The binder, a nanobody, covers a surface of a DUF4325 domain-containing protein from Enterobacterales where strands meet helices, and where hydrophobic side chains mix with lysines. All structures and binding outcomes described here are predicted by computation, and none comes from an experiment.

Target sequence: MSNVNIKLPRGDLASRRLAIPRRYQIEEAINGSNTVFLDLSEVESISESYADELFGVLTVKYGHEAVLQKVKISGAPKSVVKNIAIVIQRRKNEMLKKSVSVGSSFSYLATC

Starting nanobody sequence: QVQLVESGGGSVQPGESLRLSCQASGRSFSDLSMAWYRQAPGKQRELVARILPIGLEFYGDSAWGRFTISRDNTRNTVYLQMTSLNVEDTAVYYCNGIDGRDLADENARHYWGRGTQVTVSS

Structure prediction before any mutation:
Amino acid sequence: MSNVNIKLPRGDLASRRLAIPRRYQIEEAINGSNTVFLDLSEVESISESYADELFGVLTVKYGHEAVLQKVKISGAPKSVVKNIAIVIQRRKNEMLKKSVSVGSSFSYLATC
Amino acid sequence: QVQLVESGGGSVQPGESLRLSCQASGRSFSDLSMAWYRQAPGKQRELVARILPIGLEFYGDSAWGRFTISRDNTRNTVYLQMTSLNVEDTAVYYCNGIDGRDLADENARHYWGRGTQVTVSS
């Protein structure tokens, strides 16, 4: 097990499309059983769509516990921290509601 | 009202480890964003690490790769595990709390501990 360092681009992160390759980098590290250290020291802002692609999709795919255990963040402004937390919490809540509604059929939740 | 009490500070040699604890009393610990800040003599206070109510961890440059923040909501306690300490880590370490919903609100109420001294010297 080793650490993987990923530095996010400087400035305002707004485009979901541009978040996709960063999400793939994080996924590759997670699948390799690595802890991911994300450097947000040069990030000034993050949109909900960028944050959702980067963290929200991972939360749906791997569960919030795995994301929180495997991904650590450096340098983010408080507004960026809050937006990331909102996205993760929203997706966690969506997953819990689906779990209650659908029952114990776990194969259907893993492939959305 | 929330009261925060730090413990675990002390004197160590370079390369050694320390674990700081911060015990919260009062209501709603699980709703707080908890953090460790530090201030060395002649320096501005800086964020060391933060942990949100959901458990997401954030680290300042000085802590990156060496320190780990964690929380135990059943014990109302936040911890800072510090490893590979060096002389530049000498500072007073402060426990901080803020309602997680207020994190970006500059006027929000912060709760502060009195601080615990960490001294790293050969």

Residues are numbered sequentially along each chain, not by an antibody scheme. At the start, the binder's CDR2 runs alongside target K72 to G75 and reaches the helix bearing V81 and I88. Framework W64 rests near target F37, and CDR3 meets V81 and K82. Each variant is made from the working design, the best one so far, and compared with it.

## Variant 1: A104Q

Against the working design, A104Q is predicted to lose on binding. In CDR3, alanine only grazes target K78, S79 and K82. Glutamine presses against them, while binder R101 loses a backbone hydrogen bond to K82. Extra contact alone does not appear to be enough here.

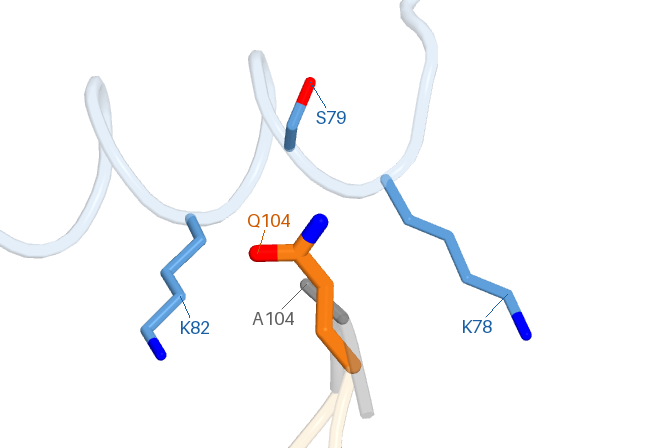
A104Q beside target K78, S79 and K82, with the old side chain gray, the new one orange and target residues blue. In every panel, a dashed line is a polar contact in that particular model; a bond that most other predictions lack is treated as absent in the text.

## Variant 2: E57A

E57A versus the working design: weaker predicted binding. The CDR2 glutamate lies along target K72, forms a salt bridge with it and pairs backbones with I73. Alanine merely brushes I73, and binder Y59 loses its hydrogen bond to S74. The short side chain may leave this strand pairing poorly supported.

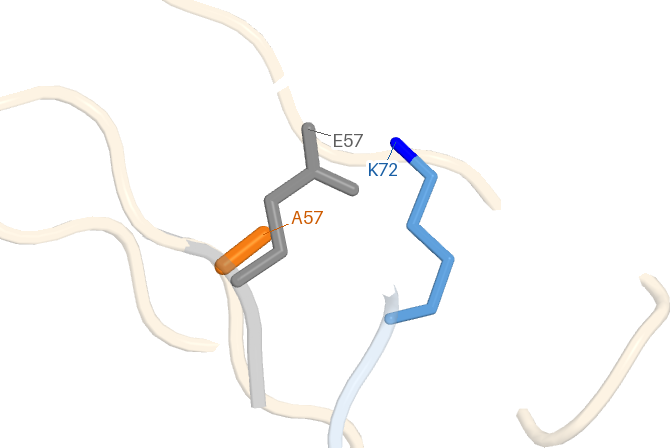
E57A beside target K72.

## Variant 3: Y59R + A104V

It would seem that Y59R + A104V lowers the predicted affinity. In CDR2, arginine keeps the backbone bond to target I73 but gives up tyrosine's contact with K72 and its hydrogen bonds to S74 and G75. V104 sits more snugly than alanine against K78, S79 and K82. A positive charge near K72 is a plausible liability, but the mutations are not separated.

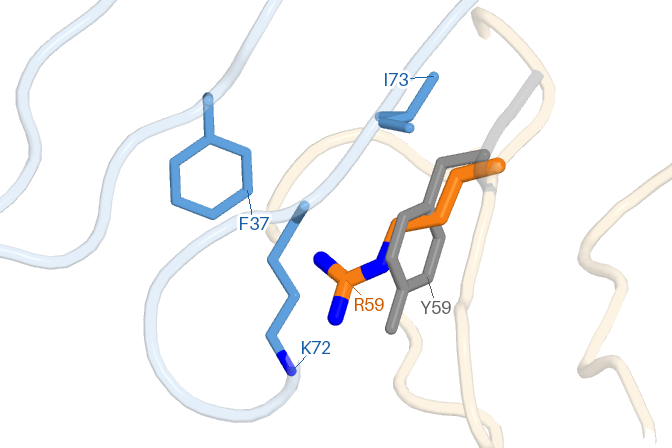
Y59R with target F37, K72 and I73.

## Variant 4: F58L

Against the working design, F58L is expected to win on binding. Leucine keeps the CDR2 phenylalanine's contacts with target I73 and V81 but not A76, and binder Y59 loses hydrogen bonds to S74 and G75. These losses do not explain the gain, although a smaller side chain may fit more easily. The variant becomes the working design.

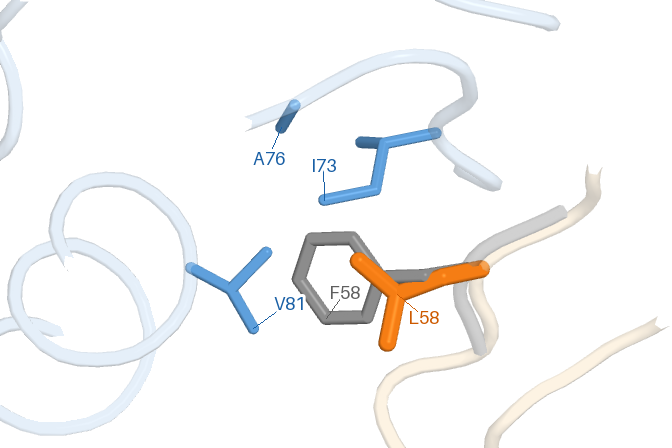
F58L with target I73, A76 and V81.

## Variant 5: L56P

L56P versus the working design: far weaker predicted binding. The CDR2 leucine nestles among hydrophobic target residues L68, I73 and I84, whereas the proline variant cannot be placed reliably on the target. Proline probably both reduces this packing and distorts the neighboring backbone.

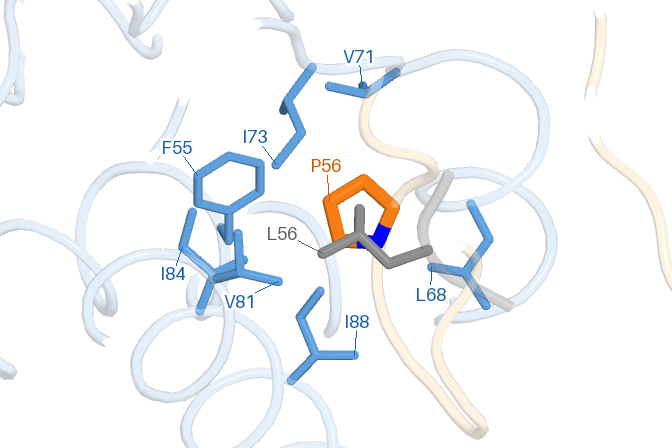
L56P amid target residues including L68, I73 and I84.

## Variant 6: E57Q

E57Q appears to leave the predicted affinity about where it was. Glutamine loses the salt bridge but still lies against target K72 and pairs backbones with I73. Taken with E57A, this suggests that length matters more than charge. The working design keeps E57.

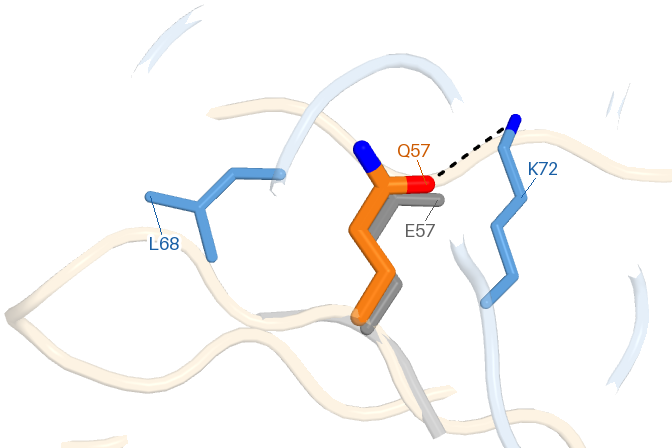
E57Q with target L68 and K72.

## Variant 7: L103F + A104F

Against the working design, L103F + A104F is predicted to win on binding. F104 spans target K78, V81 and K82, where alanine met K78 and S79, while F103 has only a light hold on leucine's former partners, K78 and V81. Elsewhere, binder W64 gains target L38, binder L52 loses its packing with V81, and R101 loses its bond to K82.

A flat ring could suit the valine and the hydrocarbon stems of the lysines, but this variant cannot divide the credit. Both mutations are carried forward.

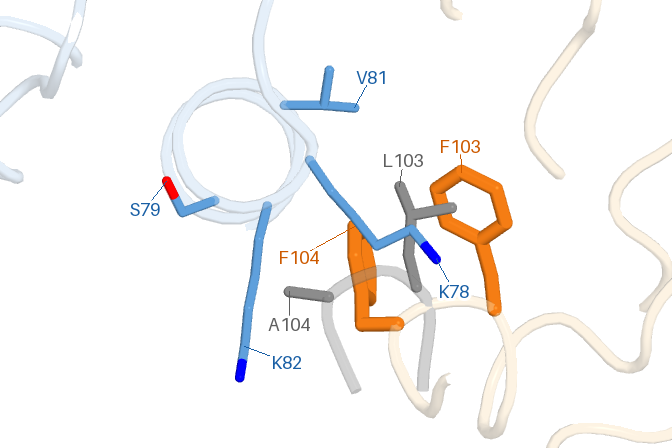
L103F + A104F with target K78, S79, V81 and K82.

## Variant 8: R109P

R109P versus the working design: equivalent predicted binding. Neither side chain at this CDR3 position makes lasting contact with the target, which probably explains the tolerance. R109 stays.

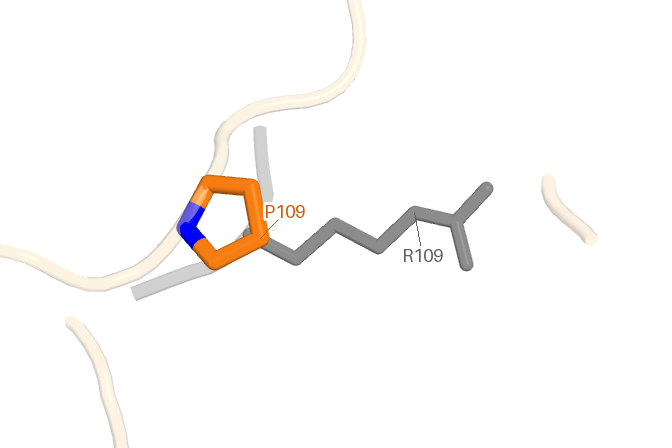
R109P, with no target residue near enough to draw.

## Variant 9: N107D

N107D seems to leave the computed affinity essentially unchanged. Neither asparagine nor aspartate engages the target steadily from this part of CDR3, so the added charge has no consistent partner. N107 stays.

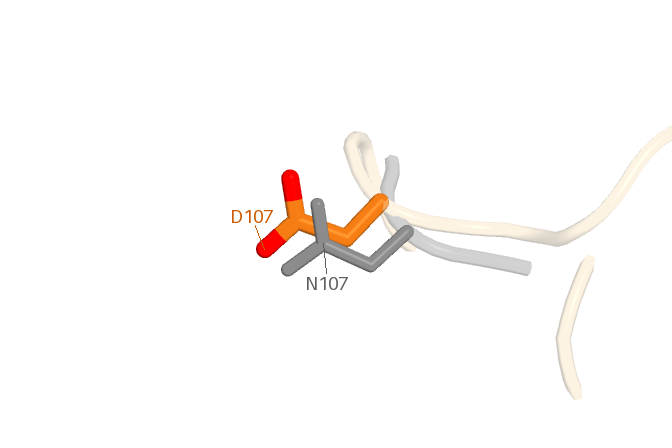
N107D, with no target residue within drawing range.

## Variant 10: F104L

Against the working design, F104L is expected to lose on binding. Leucine retains target K78 and K82 but loses V81, which binder F103 now contacts more closely. This isolates position 104 and suggests that the ring supplies something an aliphatic side chain does not.

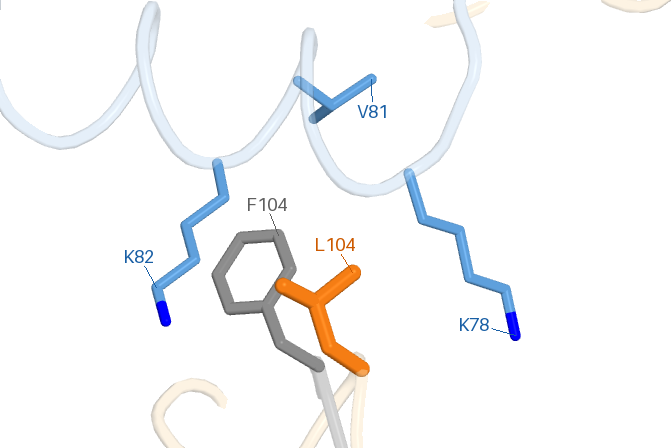
F104L with target K78, V81 and K82.

## Variant 11: E57Q

E57Q versus the working design, now with its altered CDR3: again equivalent in predicted binding. Glutamine keeps the contact with target K72 and the backbone pairing with I73. It drops the salt bridge and adds a hydrogen bond to the L68 backbone. E57 is retained.

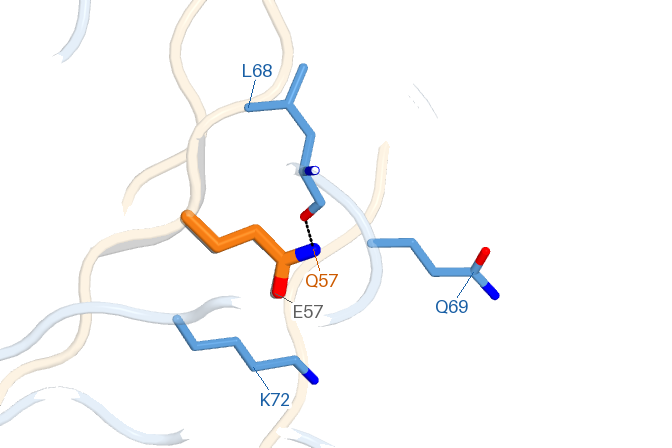
E57Q with target L68, Q69 and K72.

## Variant 12: L52R + L58E

It would seem that L52R + L58E leaves the predicted affinity far lower. Originally, CDR2 residue L52 skims target V81 and A85, and L58 rests against I73 and V81. The variant adopts a different pose, with R52 touching Q25 and forming a salt bridge with E28, and E58 touching V4 and I6 and hydrogen bonding to Q25. Charging both positions may disfavor the original hydrophobic site.

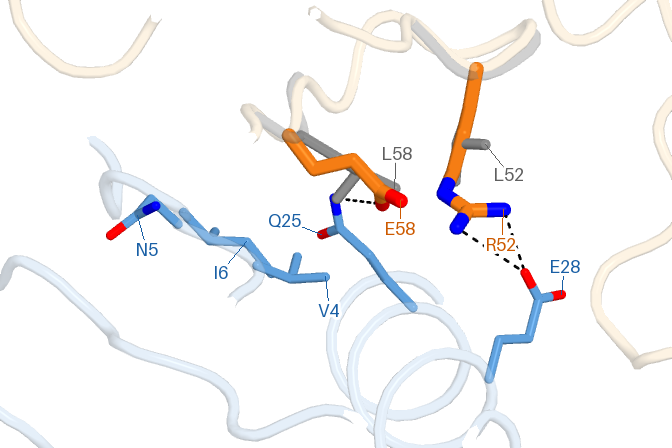
L52R + L58E with target V4, N5, I6, Q25 and E28, the old binder overlaid on the new pose.

## Variant 13: L58E

Against the working design, L58E alone is predicted to tie on binding. Glutamate keeps target I73 but loses V81, while binder L56 gains I84 and W64 loses L38. The previous large drop therefore probably stems from L52R, alone or in combination. L58 stays.

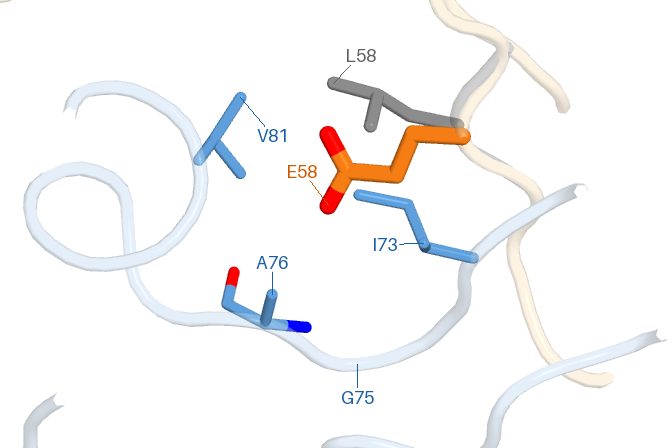
L58E with target I73, G75, A76 and V81.

## Variant 14: I54W

I54W versus the working design: far weaker predicted binding. The CDR2 isoleucine sits against target A85 and I88, and tryptophan keeps both while reaching L68. The contacts do not account for the drop, though the large ring may crowd the helix.

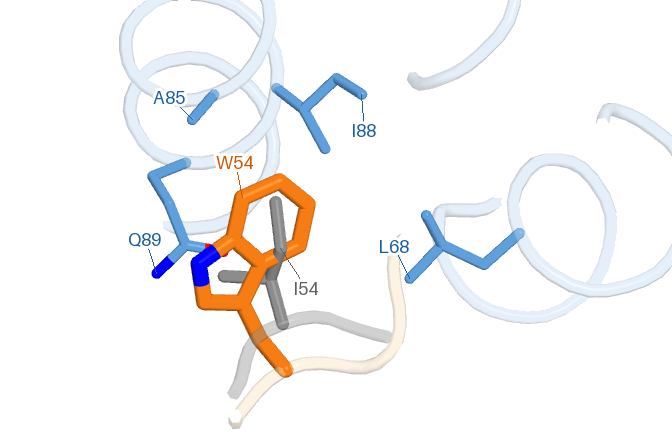
I54W with target L68, A85, I88 and Q89.

## Variant 15: F104Y

F104Y appears to leave the predicted affinity at about the same level. Tyrosine keeps target V81 and K82 but loses K78. This fits a preference for an aromatic ring, with no evident benefit from the hydroxyl. F104 stays.

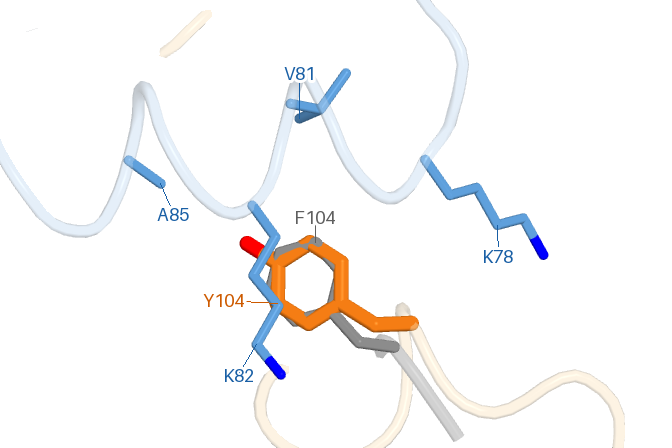
F104Y with target K78, V81, K82 and A85.

## Variant 16: I54F

Against the working design, I54F is expected to lose on binding. Phenylalanine keeps target A85 but exchanges I88 for L68 and Q89. The penalty is smaller than with tryptophan, consistent with limited room at this position.

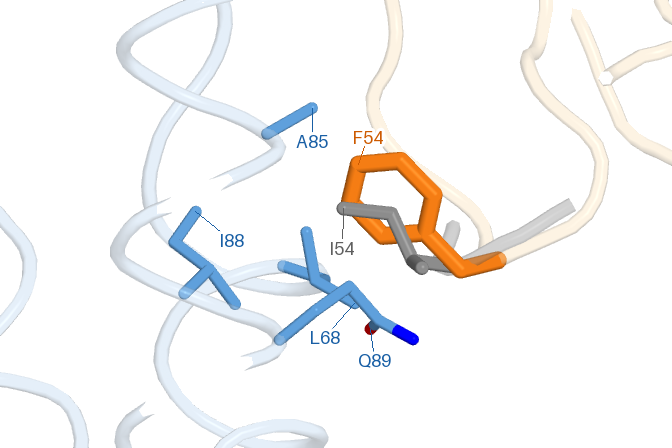
I54F with target L68, A85, I88 and Q89.

## Variant 17: L56W + F103I

L56W + F103I versus the working design: far weaker predicted binding. Beforehand, L56 fits against target L68 and I73, and F103 grazes K78 and V81. The variant yields no dependable binding pose. Overfilling the site around L56 is a plausible cause, but a contribution from F103I cannot be excluded.

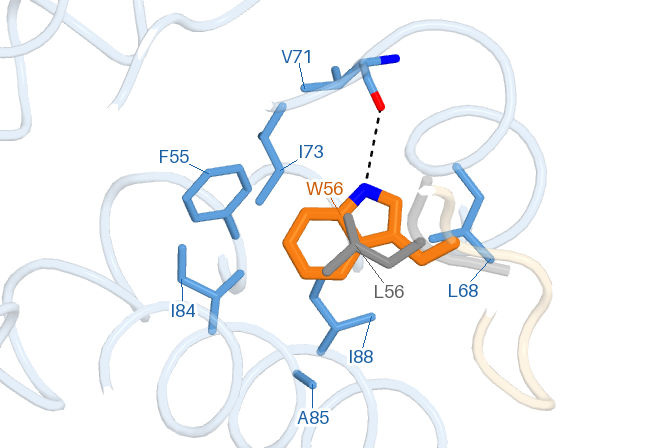
L56W amid target residues including L68, I73, I84 and I88.

## The resulting design

The best design overall is variant 7, which carries F58L + L103F + A104F. Its interface is modelled with confidence, and its predicted binding is far better than that of the starting nanobody.

Final sequence: QVQLVESGGGSVQPGESLRLSCQASGRSFSDLSMAWYRQAPGKQRELVARILPIGLELYGDSAWGRFTISRDNTRNTVYLQMTSLNVEDTAVYYCNGIDGRDFFDENARHYWGRGTQVTVSS

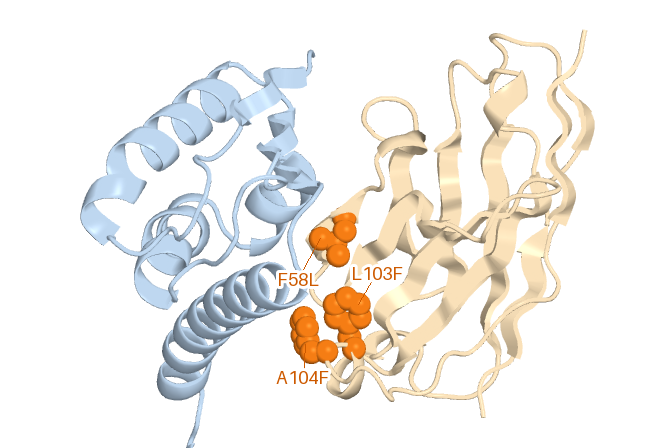
The final complex, with the target pale blue, the binder pale orange and side chains that differ from the start as orange spheres.

The predictions favor a binder whose residues 57 and 59 pair backbones with target I73, flanked by well-fitted hydrophobic side chains. Binder I54 covers target A85 and I88, L56 meets L68 and I73, and framework W64, never varied, spans F37, L38 and K72 to S74. Position 57 does best with glutamate or glutamine along target K72, with tyrosine retained at 59. Position 58 prefers leucine to phenylalanine and also tolerates glutamate. In CDR3, phenylalanine or tyrosine at 104 is favored over target V81 and K82, while the mutations tried at 107 and 109 make little difference.

The predictions argue against aromatic bulk at binder position 54, proline at 56, alanine at 57, and glutamine or leucine at 104. Arginine at 52 or 59 and tryptophan at 56 also look unfavorable, although each is seen only alongside another mutation.